Side-chain edits in a nanobody against a tetratricopeptide repeat protein

The target was a tetratricopeptide repeat protein from Bacteroidota: MASFERIEQIKTFLEKTPEDAFLNYALAIEYIALNKDDEAKSIFVKLIEVQPDYFATYYHLAKLYEREANDSKAIATYEAGINVTKRLGEKHALSELSAALEELTF

The starting nanobody, numbered sequentially rather than by an antibody scheme, was: EVQLQASGGGLVQPGGSLRLSCAASGITVDSYEMSWYRQAPGKQREVVATILRDGRIYYQDSVEGRFTISRDMAKNTVYLQMNSLKPEDTAVYFCNAVYLGRERLDYWGQGTQVTVSS

Predicted structure:
Amino acid sequence: MASFERIEQIKTFLEKTPEDAFLNYALAIEYIALNKDDEAKSIFVKLIEVQPDYFATYYHLAKLYEREANDSKAIATYEAGINVTKRLGEKHALSELSAALEELTF
Amino acid sequence: EVQLQASGGGLVQPGGSLRLSCAASGITVDSYEMSWYRQAPGKQREVVATILRDGRIYYQDSVEGRFTISRDMAKNTVYLQMNSLKPEDTAVYFCNAVYLGRERLDYWGQGTQVTVSS
């Protein structure tokens, strides 16, 4: 699917609910597909600040930090996501975050 | 293999109702962000309704109050109940599943035609 069309539709919903976690997350993912990592990172950083329990954010933000060679922030981000997913009982997301952290630190 | 089978479209008069179904296989509907999109001739595809993994629901303004998205985990199916249909609701409707974990996974069903006309 064309990311530009999806971006415009997500923005239309965001006009009504600008702080919605899913819509902001989905927008950031579309920006990644367009190689707009700075825009995606800005959205993810705000998501973690405002809605830290929206655990889908952590994997992707950590991957953005890895791509810019900021391994210390990537590690911290994975660890934060691991703590959140443990508390929420989100076993699959926890496993994905743990595996990514092990790959980075091994 | 993931498949999303949309059905339930048809021809209906203004003010009528239809219920669309999206039967999923290869995924579970409560593990994905499930959406209905529509595309009218000559227009861009637009999101109509989304149900999140945790059950939160979003609607486009033009359908809120008239359409209801829901899911049935026992049947692994997502529904769009469309009431008070208007000619501007005429479109092909598509089911979409998005998983945004380690990889971005984005699956689409075949469309089902909804036509609202006298």
């Amino acid at each position: 699917m064309a990311s530009f069309e999806r971006i415009e539709q997500i923005k239309t919903f965001l006009e009504k609910t600008p702080e919605d976690a899913f819509l902001n997350y989905a927008l950031a993912i579309e920006y990644i597909a367009l190689n707009k990592d700075d825009e995606a990172k800005s959205i993810f950083v705000k998501l973690i600040e405002v809605q830290p329990d929206y655990f889908a954010t952590y994997y992707h933000l950590a991957k953005l930090y890895e791509r810019e060679a900021n391994d210390s922030k990537a590690i911290a981000t994975y660890e934060a996501g691991i703590n959140v997913t443990k508390r929420l009982g989100e076993k699959h997301a926890l496993s994905e975050l743990s595996a990514a952290l092990e790959e980075l630190t091994f | 293999e993931v498949q999303l089978q949309a059905s339930g479209g048809g021809l209906v008069q203004p003010g009528g109702s239809l219920r669309l179904s999206c039967a999923a296989s290869g995924i579970t509907v409560d593990s994905y962000e499930m959406s209905w999109y529509r595309q009218a001739p000559g227009k861009q595809r637009e999101v109509v309704a989304t149900i999140l993994r945790d059950g939160r629901i979003y609607y486009q303004d033009s359908v809120e109050g008239r359409f209801t998205i829901s899911r049935d985990m026992a049947k692994n199916t997502v529904y769009l109940q469309m009431n008070s249909l208007k000619p501007e609701d005429t479109a092909v409707y598509f089911c979409n599943a998005v998983y945004l974990g380690r990889e971005r996974l984005d699956y689409w069903g075949q469309g089902t035609q909804v036509t609202v006309s006298s």

All structures and effects on binding were computed from predictions of the interface, and none was measured.

The first round made R53K and Y58R in the binder's CDR2 loop, where neither original residue had a steady contact with the target. With these edits introduced, predicted affinity held about steady, and the starting design remained the parent, the base for further edits. The variant could not be placed confidently on the target, so the result said little about either side chain.

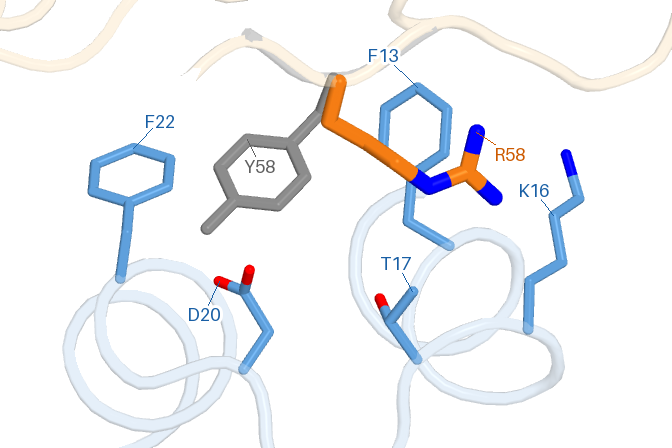
Y58R overlaid on the parent's pose near target F13, K16, T17, D20 and F22, with the old side chain gray, the new one orange and target residues blue. Here and below, any dashes link polar atoms that lie close in one sampled model; some don't hold up in repeat predictions, and the text doesn't count them.

The next round paired L52R in CDR2 with Y99I in CDR3. L52 had packed against target F22, while Y99 had no consistent partner. The variant's computed affinity was lower than the parent's. No reliable pose emerged. A charged arginine may have been a poor substitute for leucine against a phenyl ring, but either edit could have caused the loss.

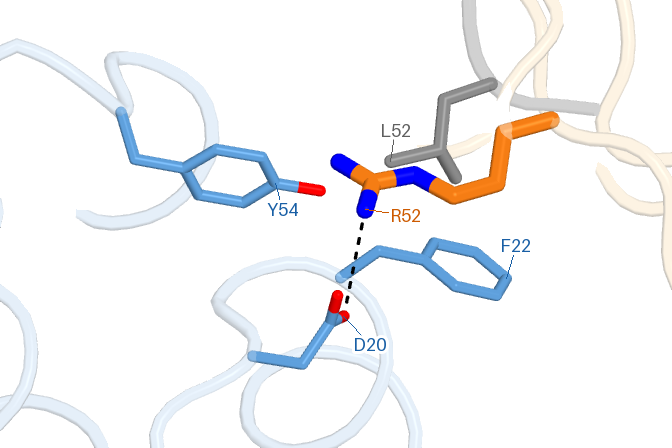
Binder edit L52R with target D20, F22 and Y54.

V98N changed a CDR3 valine that rested against target R6. According to the structural model, the edit decreased binding. The variant's placement was uncertain, but since asparagine is close to valine in size and much more polar, the position probably needed a nonpolar surface to lie along the arginine side chain.

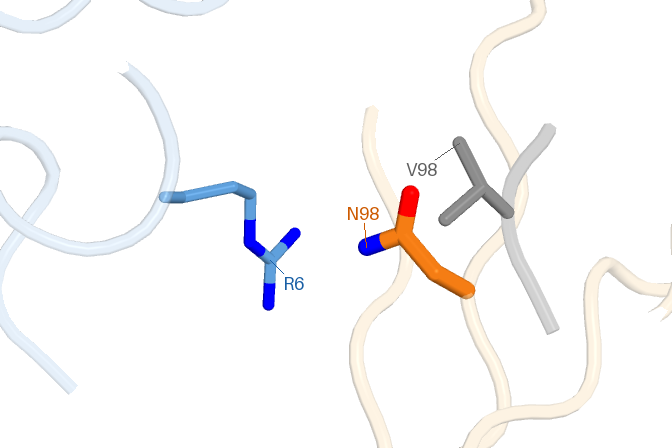
Binder edit V98N with target R6.

L52N and Y58A were then made together in CDR2, replacing the leucine on target F22 and a tyrosine with no settled contact. This variant was predicted to be a weaker binder than the parent. It lacked a dependable pose. An amide would be expected to cover an aromatic ring less well than leucine, although the removal of the tyrosine ring may also have mattered.

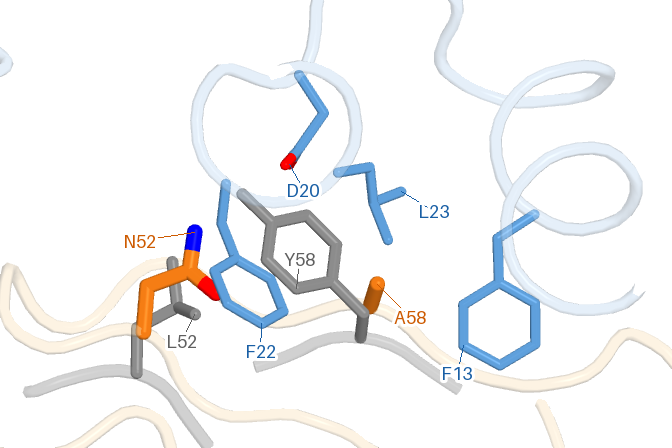
Binder edits Y58A and L52N with target F13, D20, F22 and L23.

The binder was next altered by Y99I alone, at a CDR3 position without a steady target contact. Its modelled grip on the target loosened. No convincing pose was found, and the parent's contacts did not explain the loss. The result did suggest that L52R need not have been solely responsible for the earlier decline.

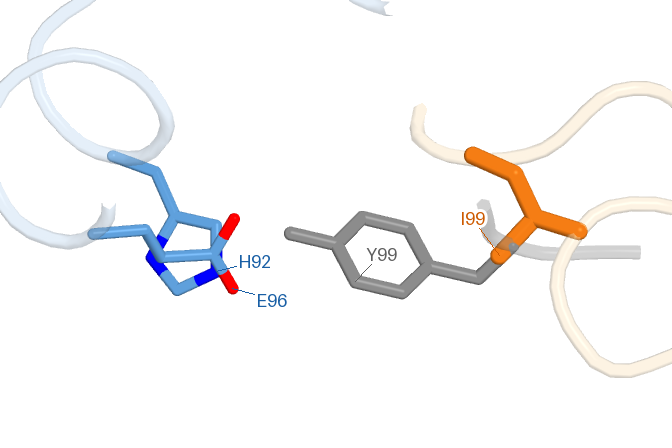
Y99I overlaid on the parent's pose, with target H92 and E96.

L100Q and R104H changed the CDR3 interface. L100 had packed on target A26 and made a backbone hydrogen bond with target Y25. R104 had lain against target I29 and formed a salt bridge with target E30, close to the like charge of target R6. With both edits in place, predicted affinity fell. The new contacts could not be established, but a polar glutamine at a nonpolar contact and a short, mostly neutral histidine in place of a salt-bridging arginine were both plausible costs.

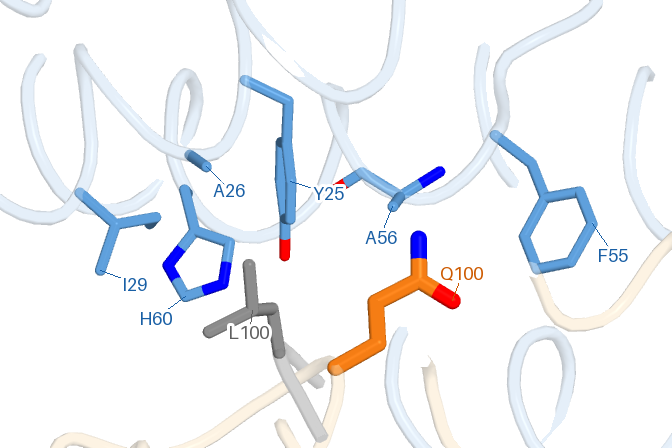
L100Q overlaid on the parent's pose, with target Y25, A26, I29, F55, A56 and H60.

Another round combined E33T, at a CDR1 glutamate with no regular partner, and L100V, at the leucine beside target Y25 and A26. The variant's affinity appeared lower than the parent's in the prediction. Its position on the target was unresolved. Valine, a carbon shorter than leucine, may have fallen short of the target helix, though its effect could not be separated from that of the threonine.

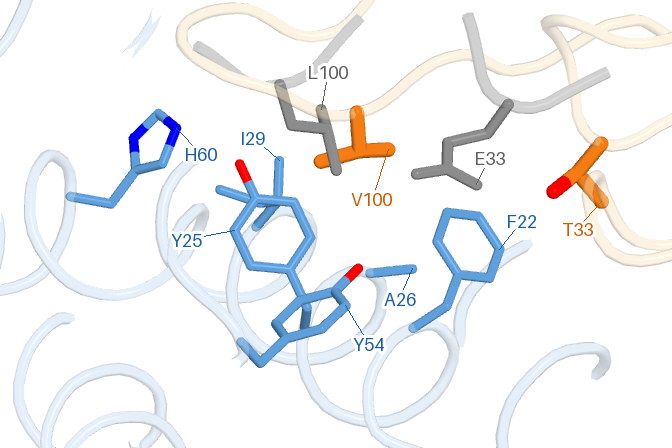
Binder edits L100V and E33T with target F22, Y25, A26, I29, Y54 and H60.

R104E reversed the charge of the CDR3 arginine that touched target I29 and paired with target E30 near target R6. The model indicated that this decreased binding. It offered no trustworthy pose. A glutamate might have been attracted to R6, but it would also have faced the negative charge of E30, so the salt bridge was probably worth more than relief from the nearby positive charge.

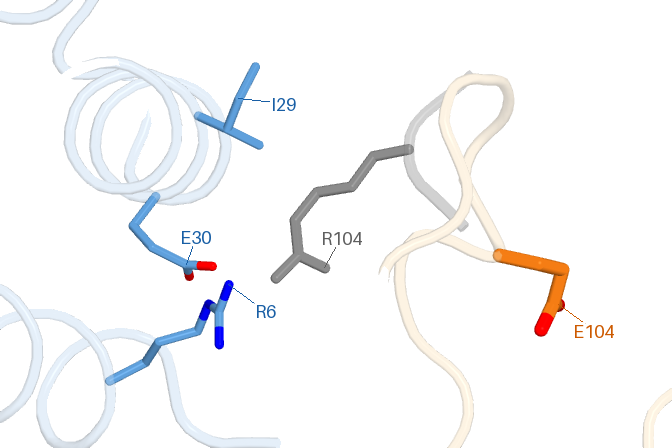
R104E overlaid on the parent's pose, with target R6, I29 and E30.

R102S and R104K replaced both CDR3 arginines, the first packed against target Y59 and E96 and the second against target I29 and E30. The resulting variant was a weaker binder by computation. Its contacts remained undefined. Serine probably lacked the reach to preserve the packing at 102, while lysine kept the charge at 104 but lost arginine's flat, hydrogen-bonding guanidinium group. Either change could have contributed.

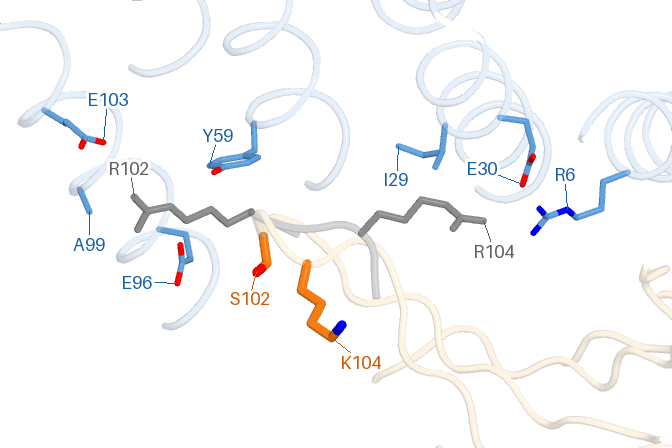
Binder edits R102S and R104K with target R6, I29, E30, Y59, E96, A99 and E103.

E33G removed the side chain from the CDR1 glutamate, which had shown no lasting contact with the target. The binder's predicted hold was thereby loosened. The variant had no well-defined pose, and no lost contact accounted for the result. Glycine allows the backbone much more freedom and may have unsettled this end of the loop.

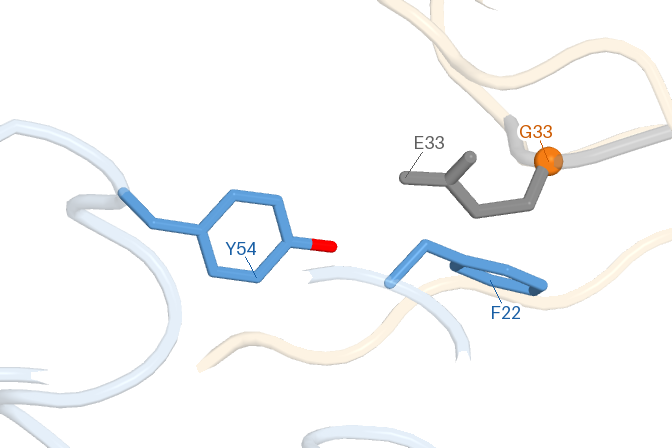
E33G overlaid on the parent's pose, with target F22 and Y54.

R53G and L100F replaced a CDR2 arginine without a stable partner and the CDR3 leucine at target Y25 and A26. With this pair introduced, computed affinity dropped, and the starting design was still the parent. The complex could not be modelled with confidence. A rigid phenyl ring may have been too bulky against the target helix, or glycine may have made CDR2 too flexible.

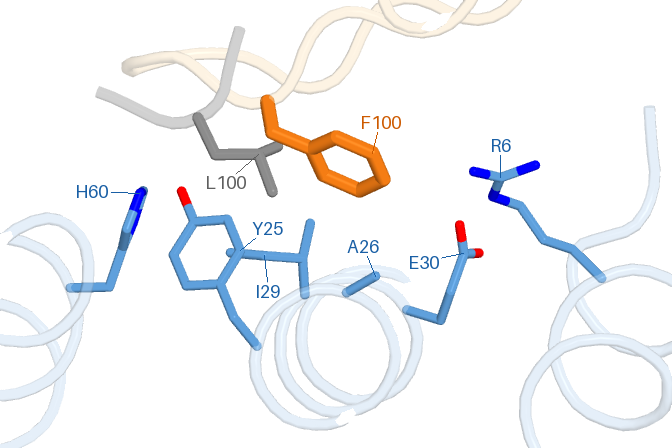
Binder edit L100F with target R6, Y25, A26, I29, E30 and H60.

L52I and R53F changed adjacent CDR2 residues, the leucine on target F22 and the unengaged arginine beside it. The variant's predicted affinity was far higher than the parent's, and it became the new parent. I52 still packed on F22, whereas F53 only grazed that ring. Elsewhere, binder Y58 now packed against target F22 and L23, and binder Y59 made a backbone hydrogen bond with target K16. Because the main new contacts came from unedited residues, the pair probably helped CDR2 settle against this hydrophobic patch. Neither edit could be credited separately.

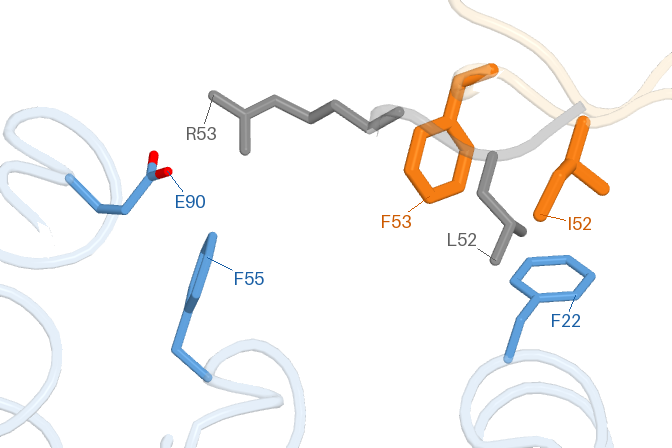
Binder edits L52I and R53F with target F22, F55 and E90.

Y59F removed the hydroxyl from the binder's CDR2 tyrosine that had a backbone hydrogen bond with target K16. According to the model, binding was essentially unaffected, and the edit was not carried forward. F59 kept the bond, and framework residue V47 gained a backbone hydrogen bond with target Q9. The hydroxyl seemed dispensable, as would be expected for a contact made through the main chain.

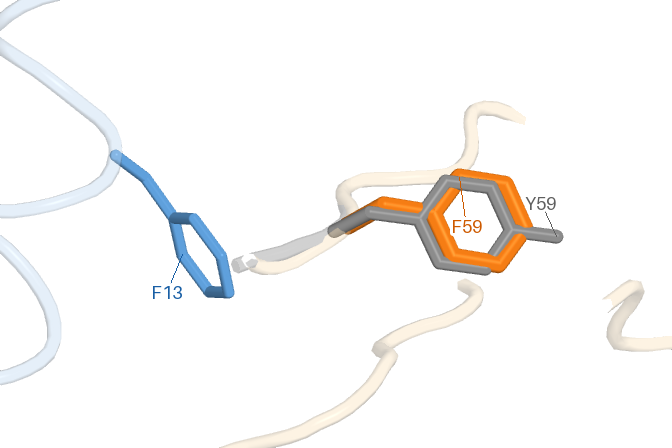
Binder edit Y59F with target F13.

I52Q and L100F replaced the CDR2 isoleucine on target F22 and the CDR3 leucine, which in this parent lay against target Y25, A26 and I29 and retained its backbone bond with Y25. The variant was predicted to be a far weaker binder than the parent. No credible pose was obtained. The loss was consistent with a need for nonpolar packing at 52, limited room at 100, or both.

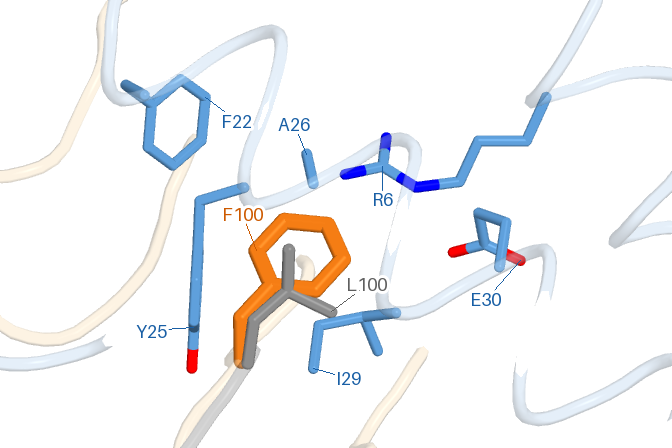
L100F overlaid on the parent's pose, with target R6, F22, Y25, A26, I29 and E30.

CDR3 was then altered by V98I and R102K. V98 had packed on target R6, while R102 had lain against target Y59 and E96, hydrogen bonding to the former and forming a salt bridge with the latter. The modelled grip tightened, and both edits passed into the parent. I98 stayed on R6, and K102 kept the packing against Y59 and E96 without the arginine's polar bonds. The contacts therefore did not explain the gain. Isoleucine's extra carbon may have improved the fit along R6, but neither edit was tested alone.

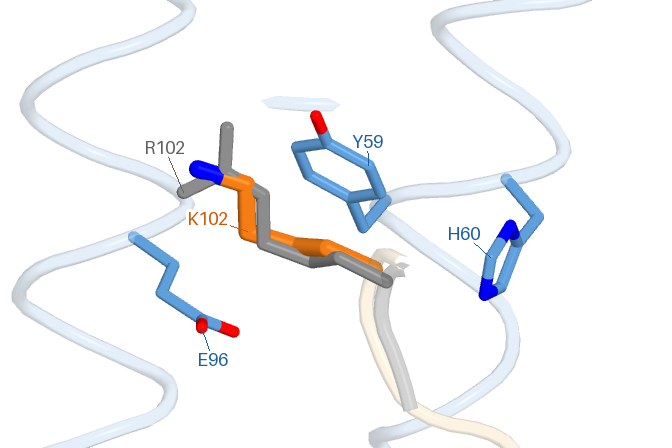
Binder edit R102K with target Y59, H60 and E96.

Y58W and R104Y came next. In CDR2, Y58 was by now nestled among target F13, D20, F22 and L23, with a hydrogen bond to D20. In CDR3, R104 packed and paired with target E30, still near target R6. With these edits introduced, predicted affinity fell sharply, and the parent was retained. The variant could not be positioned reliably. Tryptophan is larger than tyrosine and lacks its hydroxyl, and tyrosine at 104 cannot supply a positive charge, so both sites may have suffered.

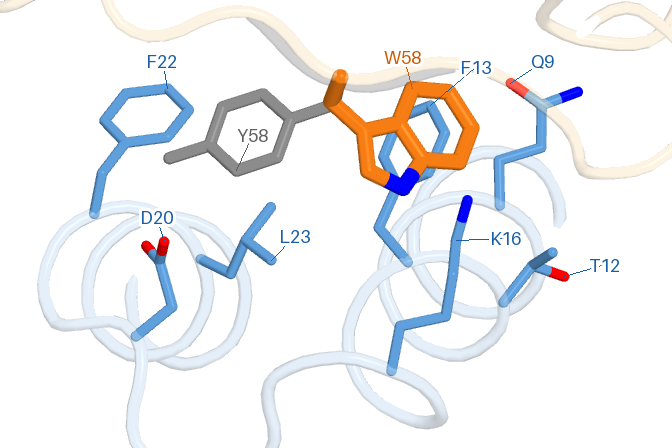
Y58W overlaid on the parent's pose, with target Q9, T12, F13, K16, D20, F22 and L23.

E33A shortened the CDR1 glutamate, which in the current parent formed a salt bridge with target R6 and touched target F22. The variant's computed affinity was higher, and it became the parent. A33 gave up the salt bridge but kept the contact with F22. In addition, binder N96 gained a hydrogen bond to target R6, binder L100 reached target F22, and framework R45 packed on target M1. A small methyl group may have let the surfaces settle closer without the flexibility of glycine, although E33G had been tested in a different parent.

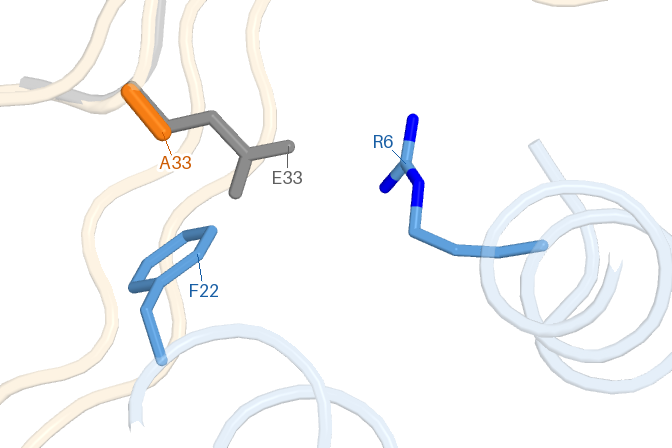
Binder edit E33A with target R6 and F22.

L100I moved the branch point of the CDR3 side chain that lay against target F22, Y25, A26 and I29. In the structural model, this left binding about the same, and the parent kept its leucine. I100 preserved the backbone bond with Y25 and the packing on F22, Y25 and A26, but no longer touched I29. The site apparently tolerated a different shape in an aliphatic side chain of the same size.

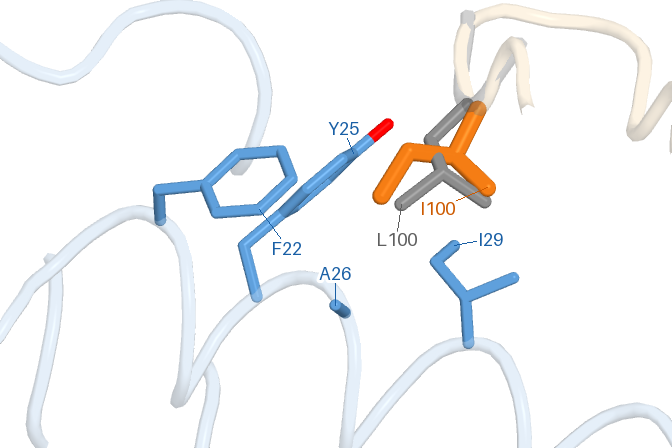
Binder edit L100I with target F22, Y25, A26 and I29.

The best design overall carried E33A, L52I, R53F, V98I and R102K. It had a confidently modelled interface and was predicted to bind far better than the starting nanobody.

Its sequence was: EVQLQASGGGLVQPGGSLRLSCAASGITVDSYAMSWYRQAPGKQREVVATIIFDGRIYYQDSVEGRFTISRDMAKNTVYLQMNSLKPEDTAVYFCNAIYLGKERLDYWGQGTQVTVSS

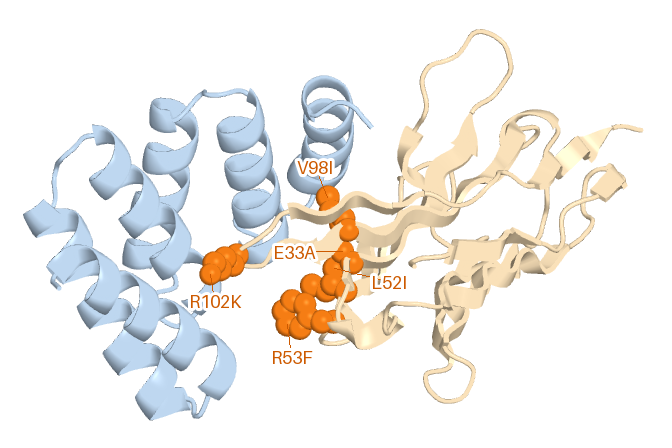
The whole final complex, with the target pale blue, the binder pale orange and the side chains that differ from the start shown as orange spheres.

Taken together, the predictions favored a binder that gathered nonpolar side chains around target F22: a small alanine at 33, isoleucine at 52, leucine or isoleucine at 100, and a tyrosine at 58 that could also hydrogen bond to target D20. Isoleucine at 52 was favored in company with phenylalanine at 53. In CDR3, the preferred residues were a branched aliphatic one at 98 against target R6, a long basic one at 102 against target Y59 and E96, and arginine at 104 opposite target E30. Backbone hydrogen bonds joined binder L100 and G101 to target Y25 and H60, respectively.

Unedited residues completed the modelled interface, although their importance went untested. Framework Y37, R45, V47 and W108 together covered target M1, Q9 and F13. Salt bridges linked binder R45 to target E5, binder R56 to target D20, binder D61 and E64 to target K16, and binder D106 to target R6.

On the evidence of single edits, the predictions disfavored glycine at 33, asparagine at 98, isoleucine at 99 and a negative charge at 104. Paired edits argued less firmly against polar residues at 52, tryptophan at 58, serine at 102, other replacements for arginine at 104, and a shorter, polar or aromatic side chain at 100.